Mutating a nanobody against a Streptomyces carrier domain-containing protein

The starting design is a nanobody (VHH) that lies across helices and loops of its target, a carrier domain-containing protein from an unclassified Streptomyces.

Target sequence: MSVSKQAFTDERAPYDEFMKELWAEVLGVEIDYDRGFLDNGGDSFRAVQIVNRVFEETGKEIDYLDVLEAQSPGALSRLLASAPSGR

Starting design: QVKLEESGGGLVQAGGSLRLSCAASGSVGRIKTIGWFRQAPGKEREFVADITVPDGDTYYADSVKGRFTIYRDNYKNTVYLQMNSLKPEDTAVYYCNAKLFLSRPQYWGQGTQVTVSS

Structure prediction before any mutation:
């Protein structure tokens, strides 16, 4: 019986890995996961890129302002998990 | 960085059932969808079904709707394809496929043979 549990996704945070990687890719920097989008060097142009990439990858629509105001990749990940799926 | 291992194929009579398994290992947190394609002799590979890993949403080819069910077991990093009411036309090699987020390469298993006899 293994003590290590690697799952396809954590059911409480199914988009955490995706969101962390997306912020790093779009912002082009190492992300401080305890800081918000703006504090990691985001701006309005990059926030629009996040919205577009989220829609391309998940079919989900998120508000550009939610990206700008996100206090962490985890906060935006949880918002994404609650968004209606369009696939 | 993702490995897929299929199992569960075999020979079955028409009207019977089989369950295919696809166990994923490696960078499994990056998987967007995992699912199944099939290829019959002389035909092109065709989509069968997939599941979105974060949300569990499913999608099916029209030819299998109502007969096949895809589902996952997150504890085992495994996706299953339950195939009921099998027809000779379902005879094919079934391939597990994983598509990853953010334009990363997709991955394929080696395939498992399903043969449905009349």
């Amino acid at each position: 019986m293994s003590v290590s549990k690697q799952a396809f996704t954590d059911e409480r945070a199914p988009y955490d890995e995706f969101m962390k990687e997306l912020w790093a890719e779009v912002l082009g920097v190492e992300i401080d996961y305890d800081r918000g989008f703006l504090d990691n060097g985001g701006d309005s142009f990059r926030a629009v890129q996040i919205v577009n990439r989220v829609f391309e990858e998940t079919g989900k629509e998120i508000d550009y302002l939610d990206v700008l105001e996100a206090q962490s990749p985890g906060a935006l990940s949880r918002l994404l998990a609650s968004a209606p799926s369009g696939r | 960085q993702v490995k897929l291992e299929e199992s569960g194929g075999g020979l079955v009579q028409a009207g019977g059932s089989l369950r295919l398994s696809c166990a994923a290992s490696g960078s499994v947190g990056r998987i967007k969808t995992i699912g199944w394609f099939r290829q019959a002799p002389g035909k092109e590979r065709e989509f069968v079904a997939d599941i979105t890993v974060p949300d569990g949403d499913t999608y099916y080819a029209d030819s299998v709707k109502g007969r096949f069910t895809i589902y996952r077991d997150n504890y085992k990093n495994t996706v299953y394809l339950q195939m009921n009411s099998l027809k000779p036309e379902d005879t094919a090699v079934y391939y597990c496929n994983a598509k990853l987020f953010l334009s990363r390469p997709q991955y394929w298993g080696q395939g498992t043979q399903v043969t449905v006899s009349s």

Numbering is sequential along each chain, not by an antibody scheme. All structures and binding effects are a model's presumably reasonable estimates, not measurements.

The binder's CDR1, CDR2 and framework surround target Phe8. CDR2 also meets target Tyr15, Lys60 and Arg87, while CDR3 rests against the helices carrying Phe18, Glu21, Leu22 and Glu57. Each design adds one mutation to the current lead, initially the starting design, and the mutation is carried forward only if the lead changes.

Problem: Would the binder be predicted to bind better or worse after mutating Ile34 to Met in CDR1?

Solution: Neither, it should be similar. Ile34 packs against target Phe8, whereas the flexible Met makes no lasting contact. Binder Phe101 gains packing on target Tyr15, possibly compensating. The lead is unchanged.

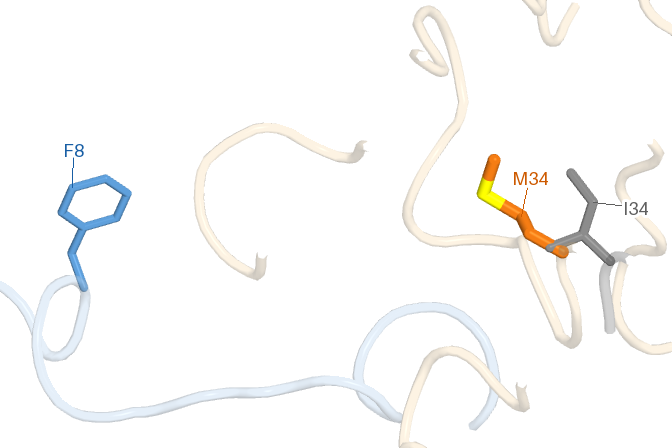
Ile34 to Met near target Phe8, with the old side chain gray, the new one orange and target residues blue. Here and below, any dashes link polar atoms that lie close in one sampled model; a bond that most other predictions lack is treated as absent in the text.

Problem: Is predicted binding preserved, improved or reduced following Leu102 to Arg in CDR3?

Solution: Greatly reduced. Leu102 nestles against target Phe18, Glu21, Leu22 and Glu57, and its backbone hydrogen-bonds to Glu57. With Arg, the model finds no reliable binding arrangement. Despite the nearby glutamates, a long, charged side chain probably suits this partly hydrophobic site poorly.

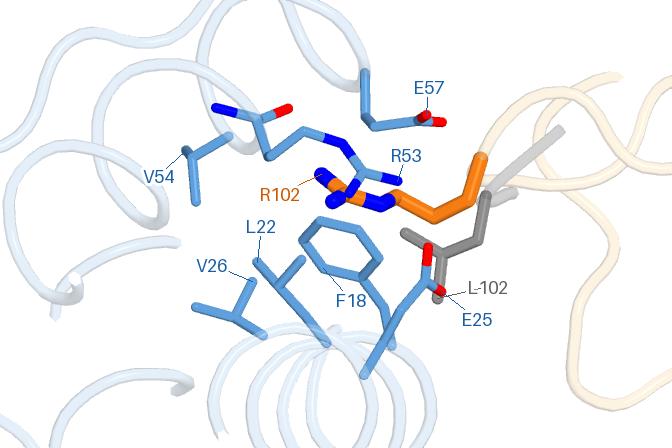
Leu102 to Arg, overlaid on the earlier pose, near target Phe18, Leu22 and Glu57.

Problem: If Asp55 to Pro in CDR2 were the only change, would predicted binding remain the same?

Solution: No, it would fall sharply. Asp55 packs on and hydrogen-bonds to target Tyr15 and forms a salt bridge with Lys60. The Pro design cannot be placed with confidence. Proline can make neither polar interaction and may also distort the loop.

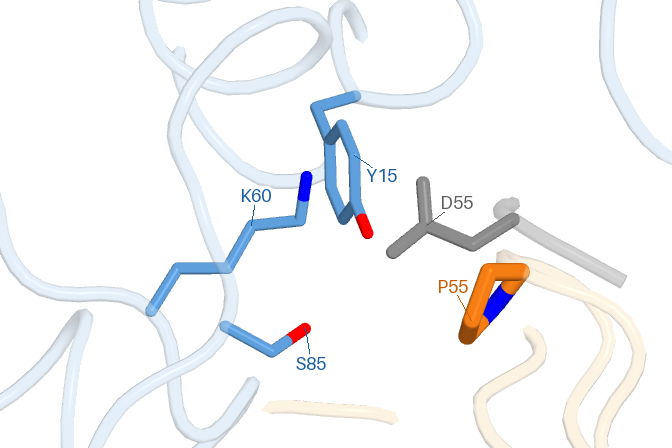
Asp55 to Pro near target Tyr15, Lys60 and Ser85.

Problem: Should the binder do better or worse after Phe101 to Arg in CDR3?

Solution: Much worse, the model suggests. Phe101 lies against target Phe18 and Glu57, and Arg leaves the complex without a dependable pose. Any attraction to Glu57 apparently cannot replace the aromatic packing.

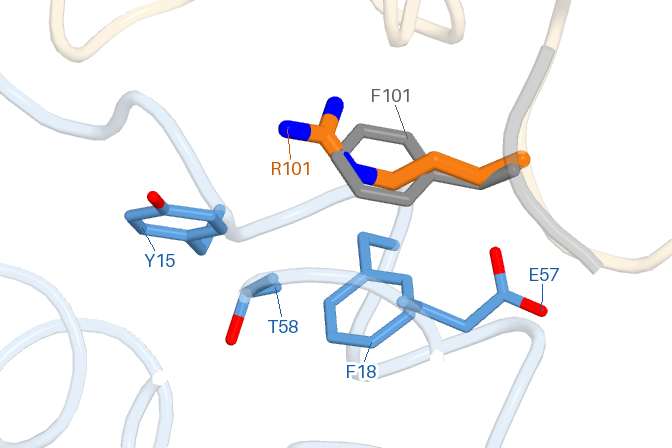
Phe101 to Arg near target Tyr15, Phe18 and Glu57.

Problem: Does Tyr59 to Ile in CDR2 preserve, improve or reduce predicted binding?

Solution: It improves it. Both side chains pack against target Arg87, but binder Asp57 now adds a salt bridge and a backbone hydrogen bond with that arginine, and framework Asn74 reaches target Phe8. The smaller Ile may let Arg87 settle closer to the loop. This design becomes the current lead.

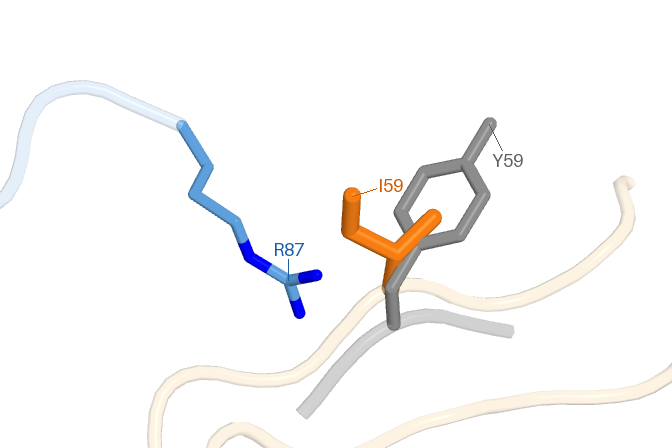
Tyr59 to Ile beside target Arg87.

Problem: With Thr33 to Arg in CDR1 as the only difference from the current lead, would predicted binding stay the same?

Solution: No, it would drop steeply. Thr33 only grazes target Arg87, and the new Arg finds no stable partner. Binder Asp50 loses its salt bridge to Arg87, Thr52 its packing and Asp57 its backbone hydrogen bond. Added bulk and positive charge probably push Arg87 away.

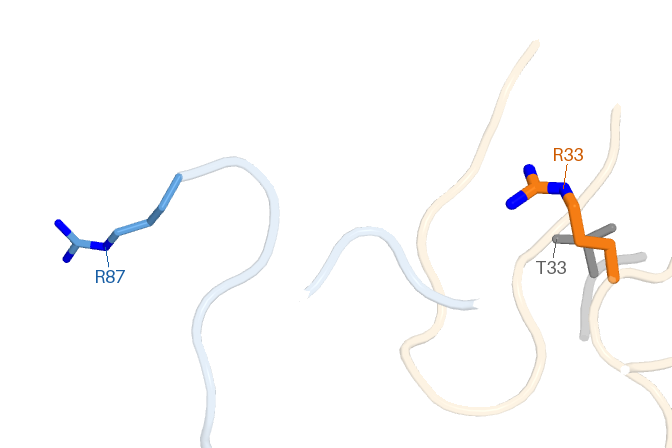
Thr33 to Arg near target Arg87.

Problem: Is binding expected to be better or worse after Arg30 to Met in CDR1?

Solution: Much better. Arg30 packs on target Glu21 and forms a salt bridge with it, while Met packs across Glu17, Phe18 and Glu21. Covering the aromatic ring and the glutamates' carbon chains seems worth more than the ion pair, even though binder Asp57 also loses its salt bridge to target Arg87. This design, carrying Ile59 and Met30, becomes the current lead.

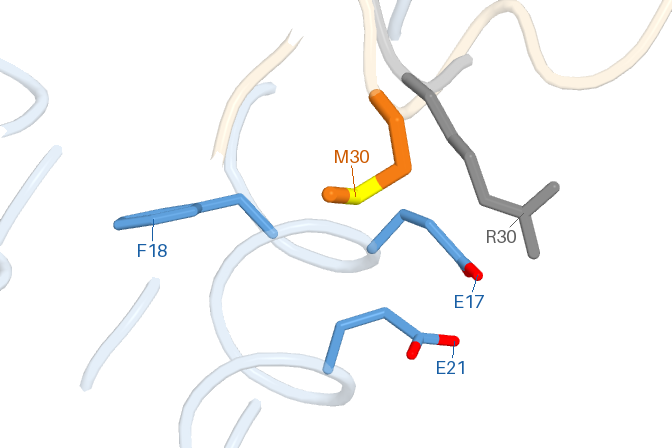
Arg30 to Met beside target Glu17, Phe18 and Glu21.

Problem: Is modelled binding preserved, improved or reduced by Val28 to Leu in CDR1?

Solution: Preserved. Both hydrophobic side chains rest on target Phe8, so there seems to be room for an extra carbon. Binder Asn74 gains a hydrogen bond to target Glu11 without clear benefit, and the lead keeps Val.

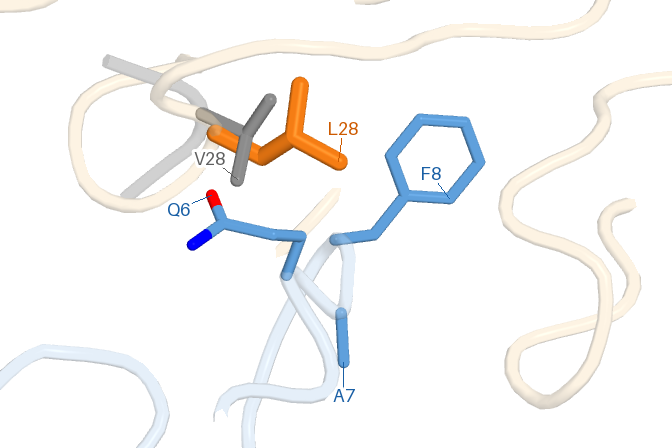
Val28 to Leu near target Gln6, Ala7 and Phe8.

Problem: If only Met30 in CDR1 changed, to His, would predicted binding hold steady?

Solution: No, it would decrease. His hydrogen-bonds to target Glu21 but gives up Met's packing on Glu17, Phe18 and Glu21. The salt bridge from binder Asp57 to target Arg87 returns, yet is not enough. As with Arg, a polar contact here appears less useful than broad nonpolar coverage.

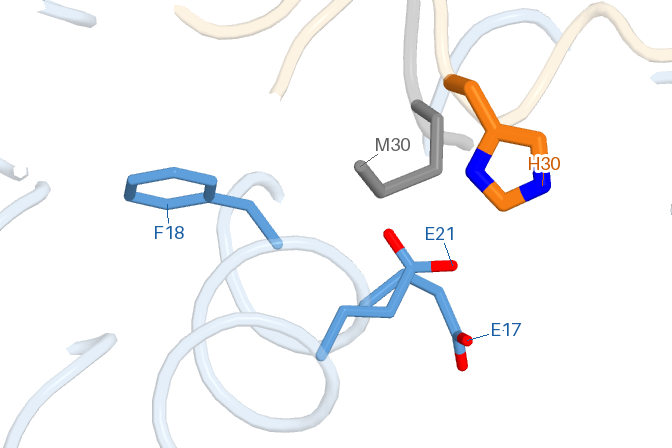
Met30 to His beside target Glu17, Phe18 and Glu21.

Problem: Would Thr52 to Ser in CDR2 make predicted binding better or worse?

Solution: Neither, it should be about the same. Thr52 packs against target Arg87, while Ser, one methyl group smaller, hardly reaches it. That packing seems to contribute little, and the lead keeps Thr.

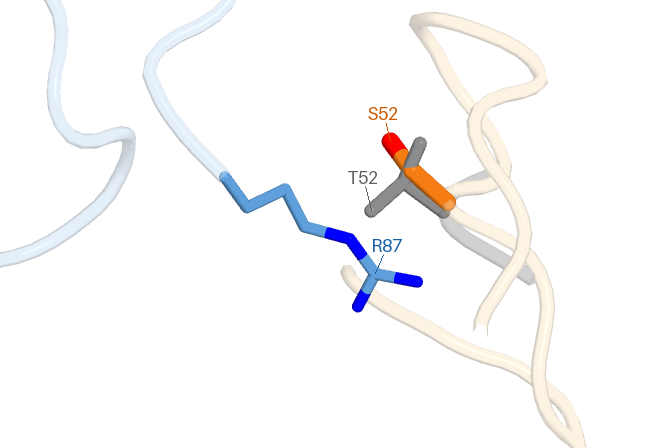
Thr52 to Ser near target Arg87.

Problem: Following Asp50 to Arg in CDR2, is computed binding preserved, improved or reduced?

Solution: Reduced. The salt bridge from Asp50 to target Arg87 disappears, and the new Arg has no consistent contact, plausibly because like charges repel. Binder Thr52 and Asp57 lose contacts with Arg87, and Ile34 with Phe8. A new salt bridge from binder Arg104 to target Glu25 does not make up the difference.

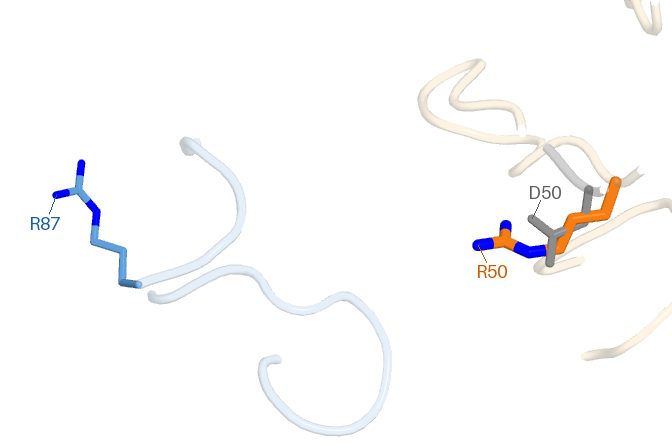
Asp50 to Arg near target Arg87.

Problem: If Thr52 to Trp in CDR2 were the sole difference, would predicted binding remain the same?

Solution: No, it would decrease greatly. Instead of packing on target Arg87, Trp hydrogen-bonds to Tyr15 and lies against Thr58. Binder Asp55 loses its bonds to Tyr15 and Lys60, and Val79 leaves Phe8. Since Ser is tolerated, the likely problem is a large ring displacing its neighbors.

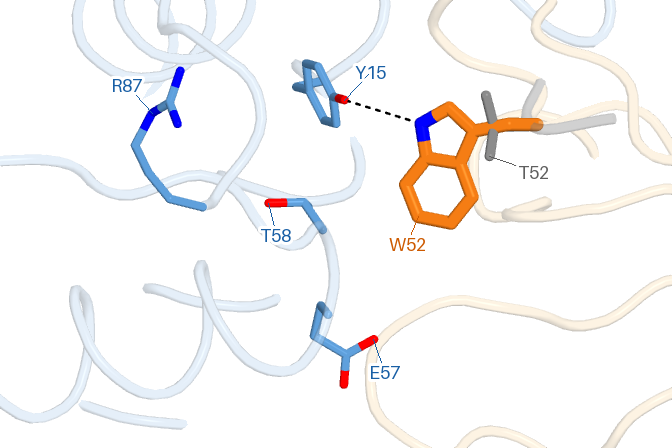
Thr52 to Trp near target Tyr15, Thr58 and Arg87.

Problem: Is the binder expected to bind better or worse with Gly29 to Ser in CDR1?

Solution: Neither, it should be comparable. Gly29 brushes target Phe8, Glu17 and Phe18, while Ser packs on Glu17. A small side chain apparently fits but adds little, so Gly stays.

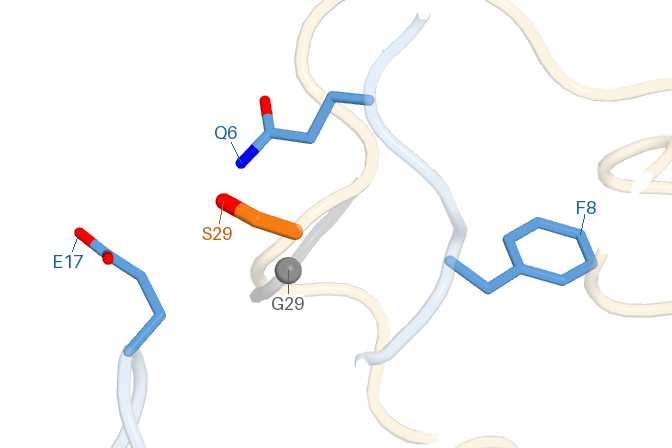
Gly29 to Ser near target Gln6, Phe8 and Glu17.

Problem: Is predicted binding preserved, improved or reduced after Phe101 to Gln in CDR3?

Solution: Severely reduced. In the current lead, Phe101 packs against target Tyr15, Phe18 and Glu57, and with Gln no trustworthy complex emerges. Neutral Gln fares as poorly as charged Arg, which points to loss of the hydrophobic ring as the cause.

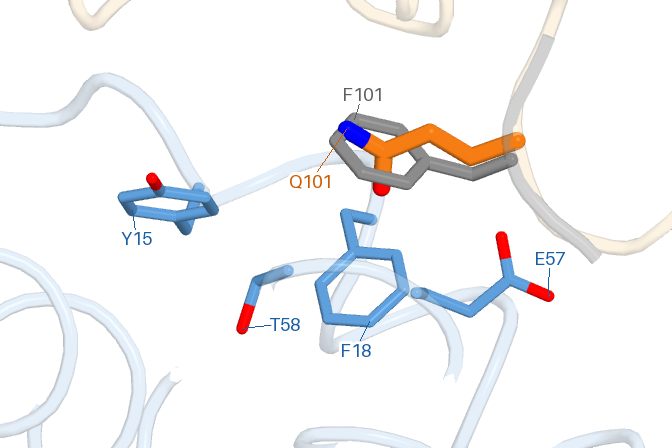
Phe101 to Gln near target Tyr15, Phe18 and Glu57.

Problem: Would predicted binding stay the same if Leu102 to Phe in CDR3 were the only change?

Solution: No, it would weaken. Phe keeps all of Leu's contacts and adds target Arg53, and binder Asp57 regains its salt bridge to Arg87. However, neighboring Phe101 comes off target Tyr15. The larger ring may shift CDR3, so more contacts need not mean a better fit.

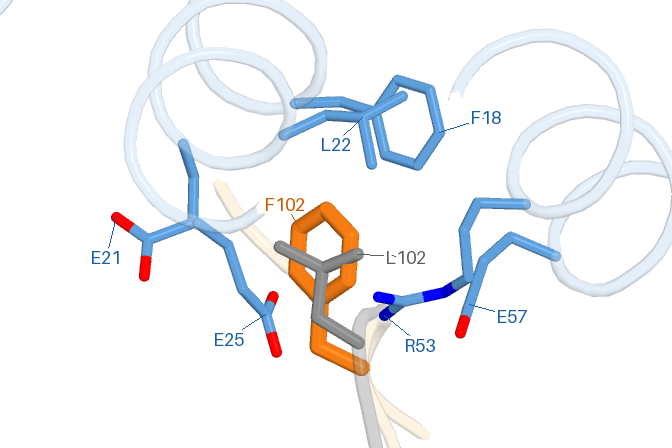
Leu102 to Phe near target Phe18, Leu22, Arg53 and Glu57.

Problem: Would the model rate binding better or worse after Thr33 to Tyr in CDR1?

Solution: Worse. Tyr packs against target Arg87, which Thr33 scarcely reaches, and binder Thr52 switches from packing on Arg87 to hydrogen-bonding with it. These contacts do not clearly explain the decline, although both Tyr and Arg suggest that bulk here is unwelcome.

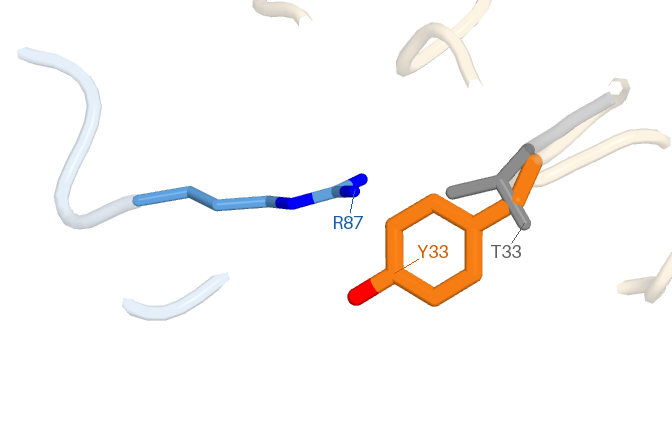
Thr33 to Tyr beside target Arg87.

Problem: Does Val28 to Ile in CDR1 leave predicted binding preserved, improved or reduced?

Solution: Preserved. Ile packs on target Phe8 just as Val and Leu do, so these aliphatic residues seem interchangeable here. The lead keeps Val.

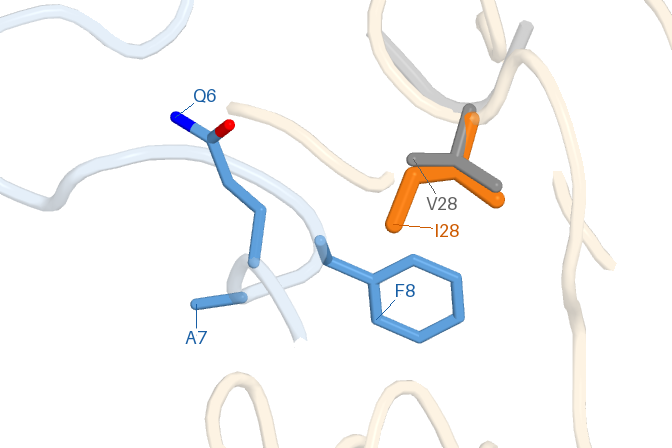
Val28 to Ile near target Gln6, Ala7 and Phe8.

Problem: If Leu102 to Val in CDR3 were the only difference, would predicted binding be unchanged?

Solution: No, it would fall substantially. Val retains packing on target Phe18, Glu21 and Leu22 and the backbone hydrogen bond to Glu57, but trades packing on Glu57 for Glu25. This modest shift does not fully explain so large a loss; the shorter side chain may fill the site poorly.

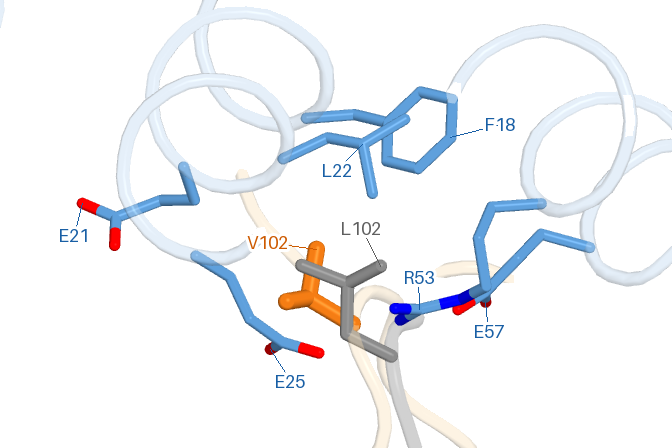
Leu102 to Val near target Phe18, Leu22, Glu25 and Glu57.

The best design overall combines Tyr59 to Ile with Arg30 to Met. Its interface is modelled with confidence, and it is predicted to bind far better than the starting design.

Final design: QVKLEESGGGLVQAGGSLRLSCAASGSVGMIKTIGWFRQAPGKEREFVADITVPDGDTIYADSVKGRFTIYRDNYKNTVYLQMNSLKPEDTAVYYCNAKLFLSRPQYWGQGTQVTVSS

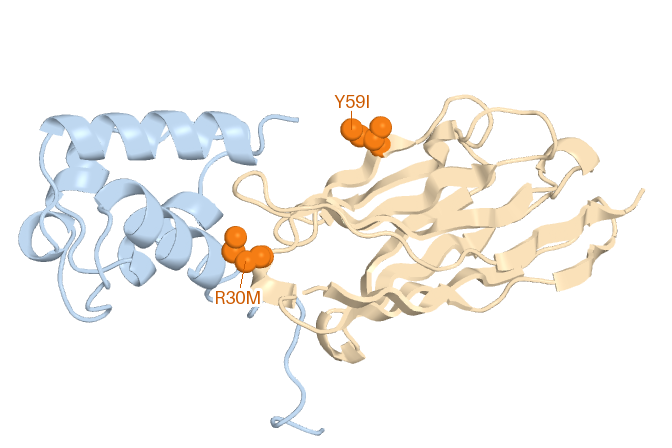
The final complex, with the target pale blue, the binder pale orange and the mutated side chains as orange spheres.

The predictions favor well-fitted hydrophobic side chains around target Phe18: Met at binder position 30, Phe at 101 and Leu at 102. Polar or charged residues do worse at all three, and position 102 also seems sensitive to shape. Around target Phe8 there is more freedom, with Val, Leu or Ile accepted at binder position 28, Gly or Ser at 29, and Ile or Met at 34.

In CDR2, the predictions favor Asp50 opposite target Arg87, Asp55 opposite target Tyr15 and Lys60, and Ile over Tyr at position 59. Binder positions 33 and 52 are best kept small. The changes to avoid are added bulk or positive charge near Arg87, proline at 55, and trading hydrophobic packing on the target's helices for polar contacts.